Side-chain swaps in a minibinder against an N-acetyltransferase domain-containing protein

The site on this N-acetyltransferase domain-containing protein asks a binder to match two kinds of surface at once. One is the edge of a strand, with open backbone hydrogen-bonding groups and a run of alternating isoleucines and glutamates. The other is a neighbouring helix that mixes small hydrophobic side chains with polar ones, which are costly to bury without a partner.

Target sequence: MSIEIEILNGDASWPLVKPLYDAIWPPEVVAGLPWAGITFAHADLRVLVQDESGEVLCHAGIYRRLVKWNGQNVNIAGIGGVLTRADRRNRGLATVGLNAAIQTLRHEDSINYAVLFCAPDRIPFYTARGFLPFDGDVYAEQPERGRVRFDTLSALVHDVKRTAPTRGTIDLCGLPW

Starting binder, 68 residues: MGPNELFVILNLSDPDLDVGLKKIRDHLQELIDSYKDYDLVAMSEIPPKYDPKNGKIHFTTEMFLVKK

All structures and changes in binding described here come from computation, not from measurement. In the starting model, the binder's first strand pairs with the target's strand from M1 to I5, and its first helix lies along the target's helix from V96 to H107. Each trial makes one or two swaps in the baseline, the best design so far, and is compared with it. Residues belong to the binder unless marked as the target's.

In trial 1, N54T yields a binder predicted to be about equivalent to the starting design, which remains the baseline. Position 54 lies in a loop, and neither asparagine nor threonine keeps up any contact with the target.

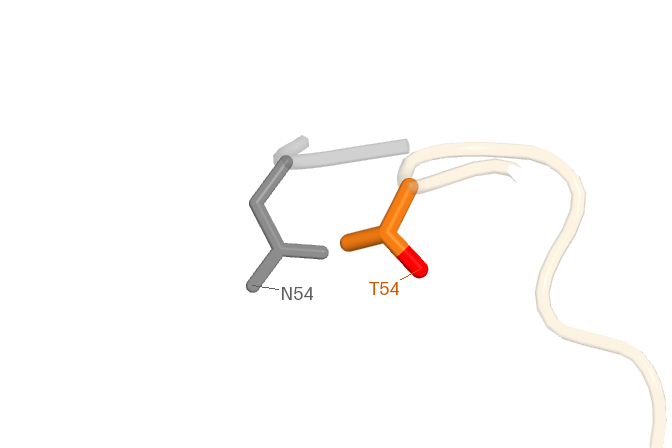
N54T, with the old side chain in gray and the new one in orange; target residues, blue in close-ups, are too distant to be drawn here. Throughout, dashed lines are the polar contacts of just the one model drawn; a bond that most other predictions lack is treated as absent in the text.

Trial 2 makes the swap N11K in the first strand, and the predicted outcome is a large improvement. N11 lies against target E4 and E6, hydrogen bonds to the former, and pairs through its backbone with target I5. Lysine keeps the packing and pairing, forms a salt bridge with target E4, and adds a backbone hydrogen bond to target I7. A long, positive side chain probably suits the two glutamates, which project from the same face of the target's strand. K11 enters the baseline.

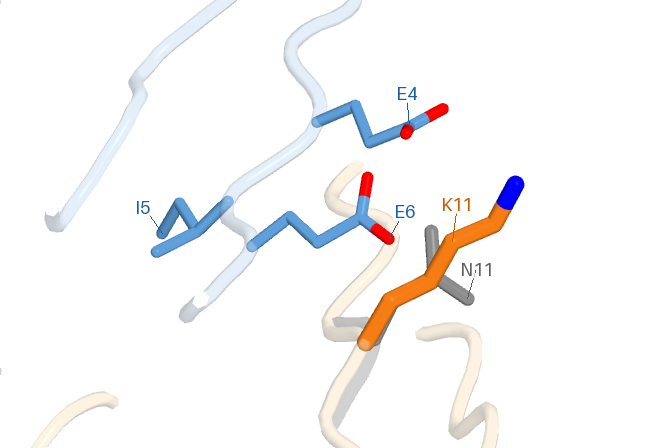
N11K, with target E4, I5 and E6.

All told, the K11V and L31W variant of trial 3 is predicted to bind far more weakly. It has no reliably modelled position on the target, so its contacts cannot be read. Valine cannot make the lysine's salt bridge, and tryptophan may be too bulky where the helix residue L31 meets target I5. Either swap could be responsible, and neither is kept.

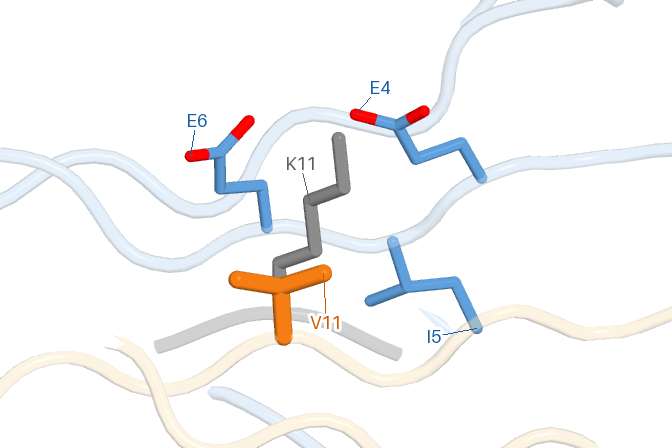
K11V, with the variant laid onto the earlier design's pose beside target E4, I5 and E6.

Judged against the baseline, the K11A variant of trial 4 has a far looser predicted hold. Alanine retains the backbone bond to target I5 but loses the salt bridge, the packing against target E4 and E6, and the backbone bond to target I7. Nearby, V8 loses touch with target I5. This lone swap suggests that the lysine side chain both attracts the target and helps seat the strand, and K11 stays.

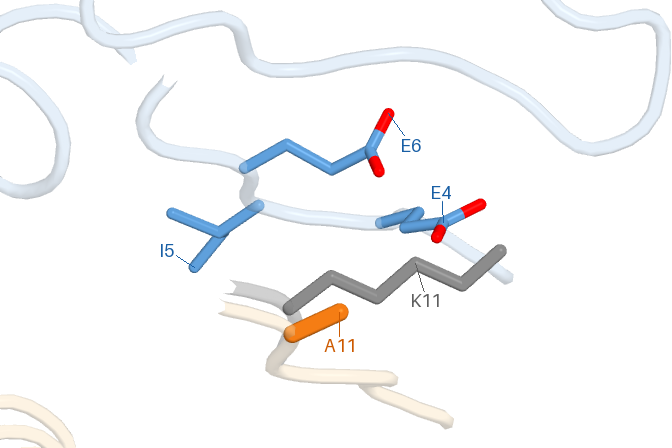
K11A, with target E4, I5 and E6.

E30I, applied to the first helix in trial 5, yields a tighter predicted binder. Both side chains rest on target N99 and Q103, and D26 now touches target Q103 as well. Since the partners at position 30 are unchanged, the gain may come from covering these neutral residues without having to strip water from a carboxylate. I30 is carried forward.

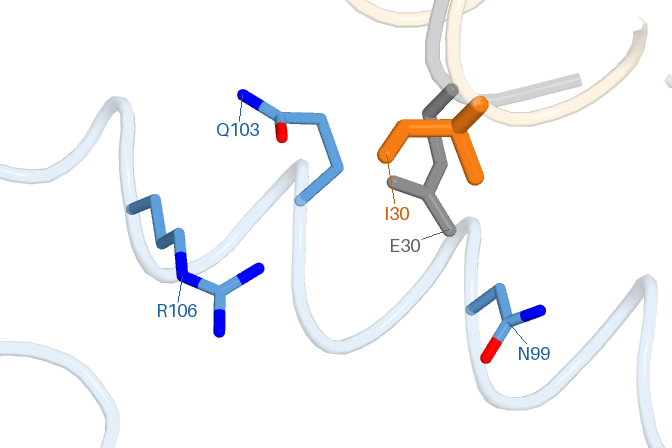
E30I, with target N99, Q103 and R106.

Trial 6 makes two swaps, M1V and K11N, and the predicted outcome is a steep decline. At the binder's N-terminus, methionine lies against target M1, whereas valine only grazes target M1 and S2. Asparagine trades the salt bridge with target E4 for a hydrogen bond and loses the backbone bond to target I7. That reverses trial 2 and is the likelier cause, although M1V may contribute. The baseline stands.

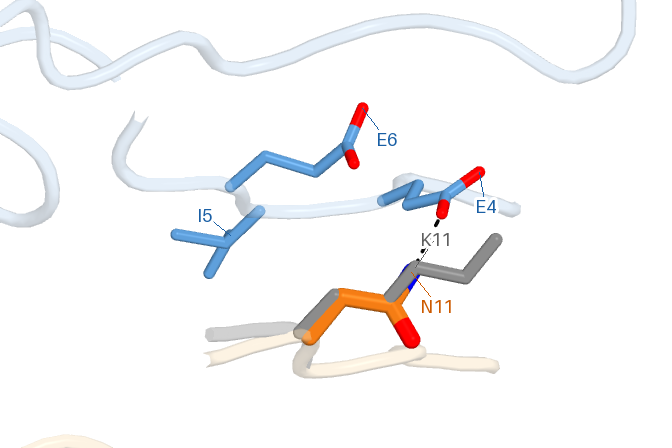
K11N, with target E4, I5 and E6.

Overall, the K23M and I30L variant of trial 7 is computed to bind far more weakly and is dropped. The contacts do not explain this: on the helix, M23 meets target H107 as lysine does, and L30 meets target N99 and Q103 as isoleucine does. The lost charge at 23 or the different branching at 30 could matter, but the trial cannot separate them.

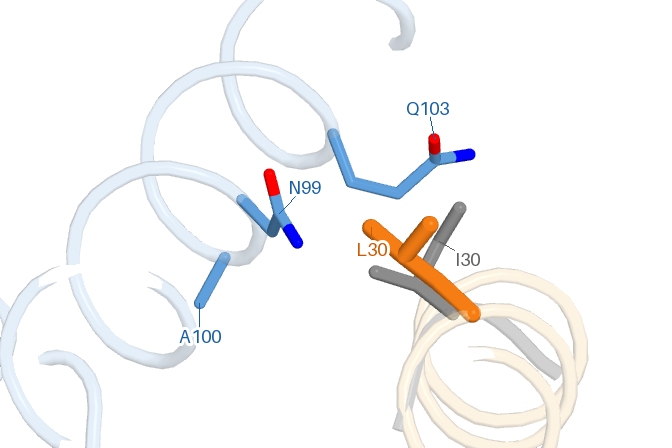
I30L, with target N99, A100 and Q103.

Against the baseline, the F7R and H27Y variant of trial 8 has a far looser modelled hold. Arginine preserves the strand's backbone bonds to target M1 and I3 and adds a salt bridge to target E52. On the helix, H27 rests against target A100, Q103 and T104; tyrosine also reaches target I7 and H107 and hydrogen bonds to target T104. Meanwhile K11 loses its backbone bond to target I7. The larger ring may nudge the strand, but the cause is uncertain, and added contacts evidently need not mean a better design. Neither swap is kept.

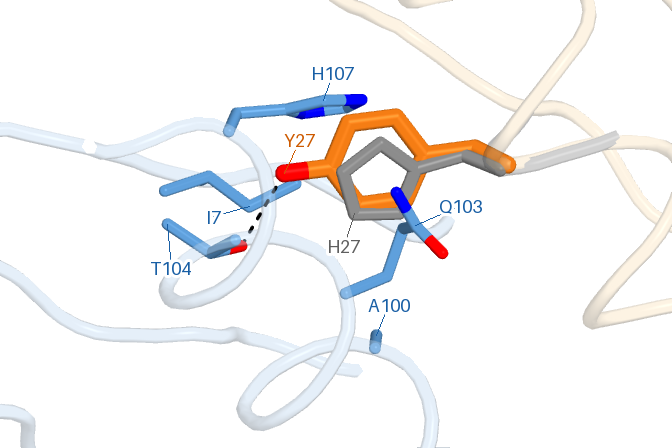
H27Y, with target I7, A100, Q103, T104 and H107.

In trial 9, L6V yields a binder predicted to be on a par with the baseline, which is unchanged. Either strand residue lies against target M1, and P3 also touches that residue in the variant. A smaller hydrophobic side chain seems sufficient here.

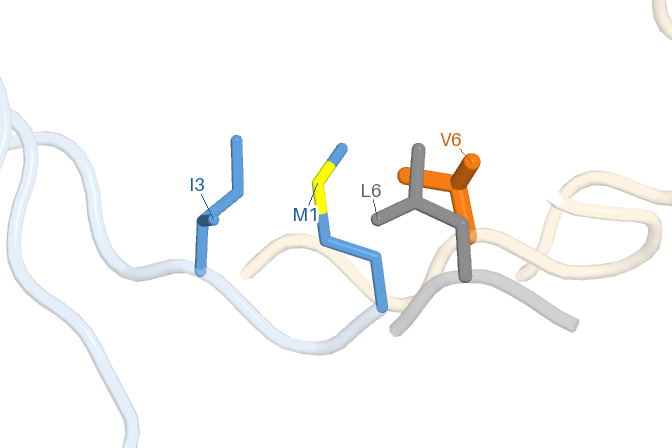
L6V, with target M1 and I3.

Trial 10 introduces M1L and I30V, and the predicted outcome is an improvement. Leucine takes over the N-terminal contact with target M1, and valine still sits on target N99 and Q103, so the contacts offer no clear reason. Valine keeps isoleucine's beta branching with one carbon fewer and may fit more easily between the helices, but the credit cannot be divided between the swaps. Both enter the baseline.

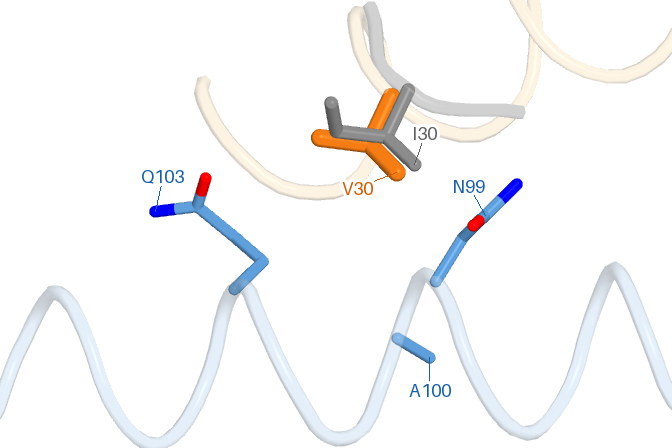
I30V, with target N99, A100 and Q103.

All told, N54T on this newer baseline, in trial 11, is predicted to bind much the same. The loop position again has no lasting contact with the target in either form, and N54 stays.

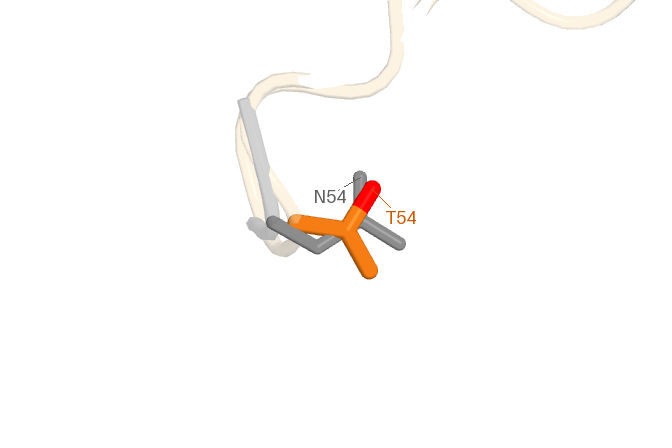
N54T, with no target residue near enough to be drawn.

Judged against the baseline, the L28A and L31V variant of trial 12 has a firmer predicted hold. Both positions are in the first helix. Residue 28 makes no stable target contact before or after, while residue 31 goes from packing against target I5 to just brushing target I5 and V96. Elsewhere, S34 gains contact with target V96, Y35 gains a hydrogen bond to the backbone of target R91, and L1 reaches target S2. In exchange, K11 loses its backbone bond to target I7, L12 leaves that same residue, and H27 leaves target T104. The smaller side chains may let the helix settle differently, bringing its C-terminal end closer to the target. Both swaps are carried forward.

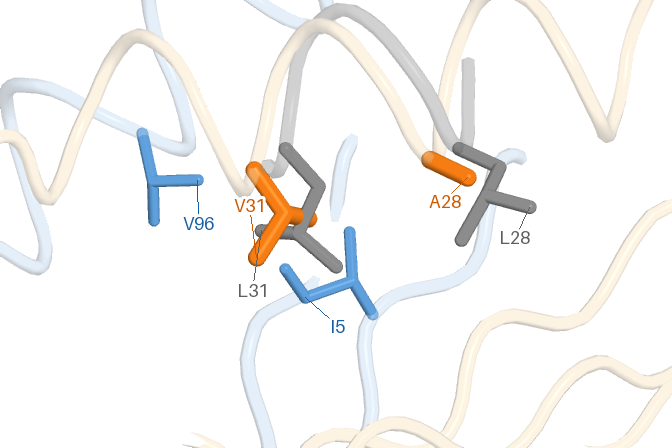
L31V and L28A, with target I5 and V96.

F7K and Y35F, applied in trial 13, yield a binder computed to be about equivalent to the baseline. Lysine keeps the backbone bonds to target M1 and I3 and the contact with target S2. In the loop after the helix, phenylalanine stays on target V96 but lacks tyrosine's hydrogen bonds to the backbone of target R91 and G92. Those bonds may be worth little, or new packing of H27 on target T104 and V31 on target V96 may offset them. Neither swap is adopted.

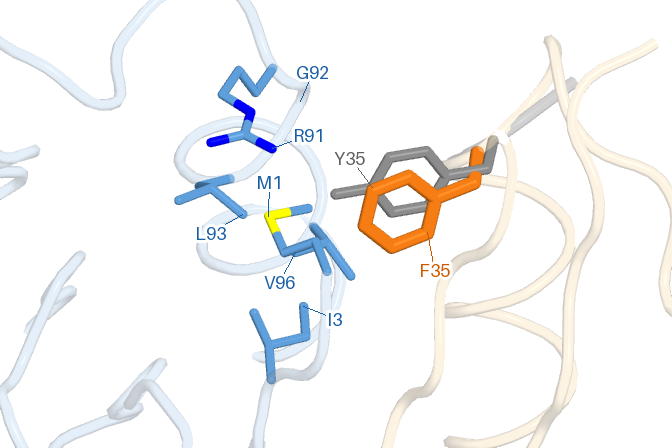
Y35F, with target residues including R91, G92, L93 and V96.

Trial 14 makes the swap G2R, and the predicted outcome is essentially no change. Glycine, in the N-terminal loop, only skims target M1, and arginine finds no regular partner. A positive charge seems to add little without an acid to pair with, and G2 stays.

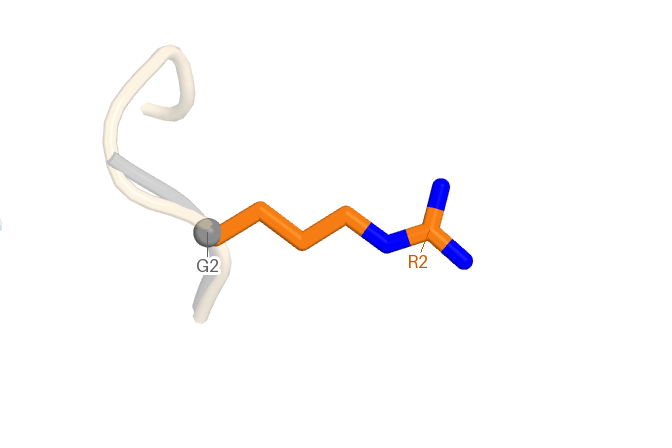
G2R, with no target residue near enough to be drawn.

Overall, the I9H variant of trial 15 is expected to bind about as well as the baseline and is not adopted. Histidine, like isoleucine, lies against target E4 and makes backbone bonds to target I3 and I5. This strand position appears to work mainly through its backbone.

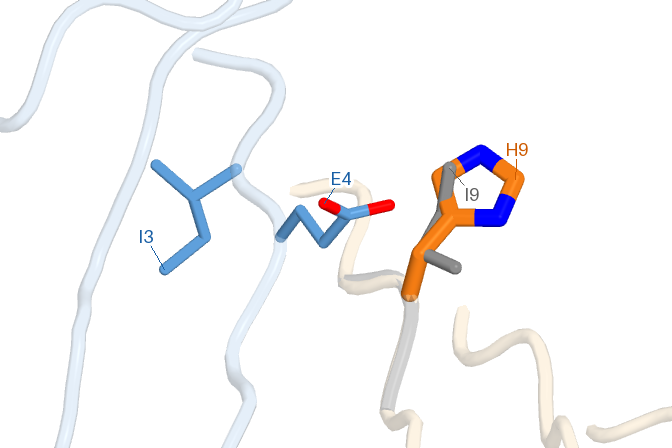
I9H, with target I3 and E4.

Against the baseline, the predicted hold of the I9E and H27Y variant in trial 16 is neither firmer nor looser. Glutamate keeps the strand pairing but puts a negative charge near target E4. Tyrosine keeps histidine's contacts with target A100 and Q103, adds target I7 and H107, and hydrogen bonds to target T104. Repulsion and extra packing may cancel, or both may be minor. Tyrosine at 27 therefore does not always come with the loss seen in trial 8, where the baseline and companion swap differ. Neither swap is kept.

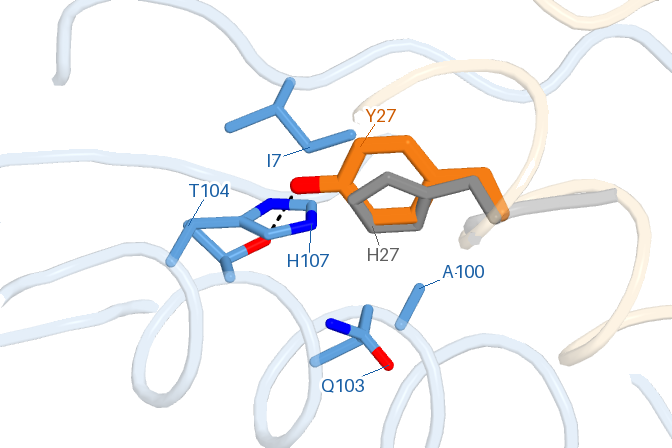
H27Y, with target I7, A100, Q103, T104 and H107.

In trial 17, K23L and V30Q yield a looser predicted binder and are set aside. Leucine still meets target H107, though D26 no longer packs against it. Glutamine keeps valine's contacts with target N99 and Q103 and adds target A100. A long polar side chain at 30 may be costly to bury, as suggested for glutamate. However, both this trial and trial 7 remove K23, so its loss could equally be responsible.

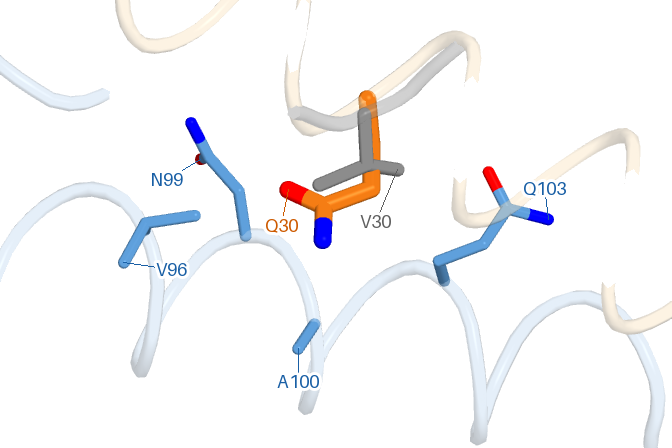
V30Q, with target V96, N99, A100 and Q103.

Trial 18 brings F7Y and L10V to the first strand, and the predicted outcome is no real change. Tyrosine reproduces phenylalanine's backbone bonds to target M1 and I3 and its contact with target S2. Valine only just reaches target I5, where leucine packs against it, so full contact there may be dispensable. The baseline stands.

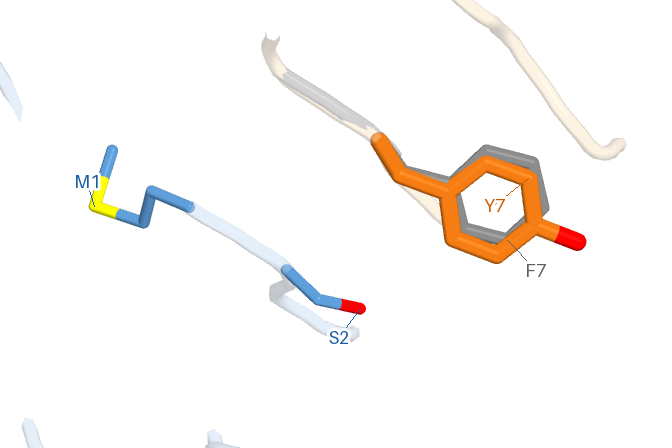
F7Y, with target M1 and S2.

The best design of the series is the baseline set in trial 12, which differs from the start by M1L, N11K, L28A, E30V and L31V. It is predicted to bind far better than the start, and its interface is modelled with confidence.

Final sequence: LGPNELFVILKLSDPDLDVGLKKIRDHAQVVIDSYKDYDLVAMSEIPPKYDPKNGKIHFTTEMFLVKK

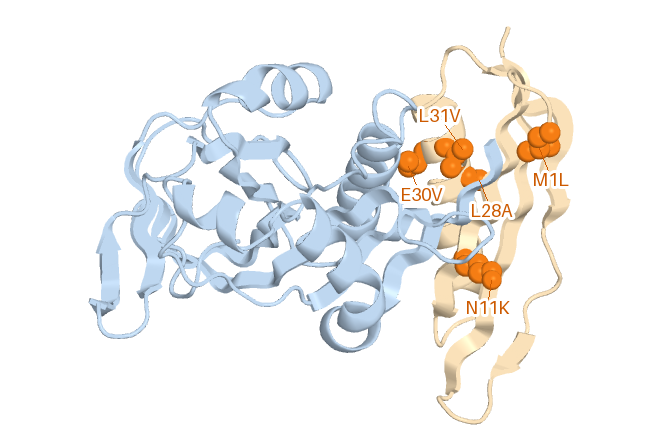
The whole final complex, with the target in pale blue, the binder in pale orange and the side chains that differ from the start as orange spheres.

The predictions favor a binder that pairs with the target's edge strand through the backbone of positions 5, 7, 9 and 11, with hydrophobic residues at 6, 8 and 10 against target M1, I3 and I5. Positions 7 and 9 accept several kinds of side chain. The clearest preference is for lysine at 11, lying against target E4 and E6 and forming a salt bridge with the former.

On the helix, the predictions favor a compact, beta-branched hydrophobic residue at 30, facing target N99 and Q103, and small residues at 28 and 31, which are supported only as a pair. K23, D26 and H27 cover the target's helix from A100 to H107, while S34 and an aromatic ring at 35 cover target V96, although no trial isolates their contributions. The main thing to avoid is replacing K11. On the less direct evidence of paired swaps, the predictions also argue against a bulky residue at 31, arginine at 7 together with tyrosine at 27, and giving up K23 while placing leucine or glutamine at 30.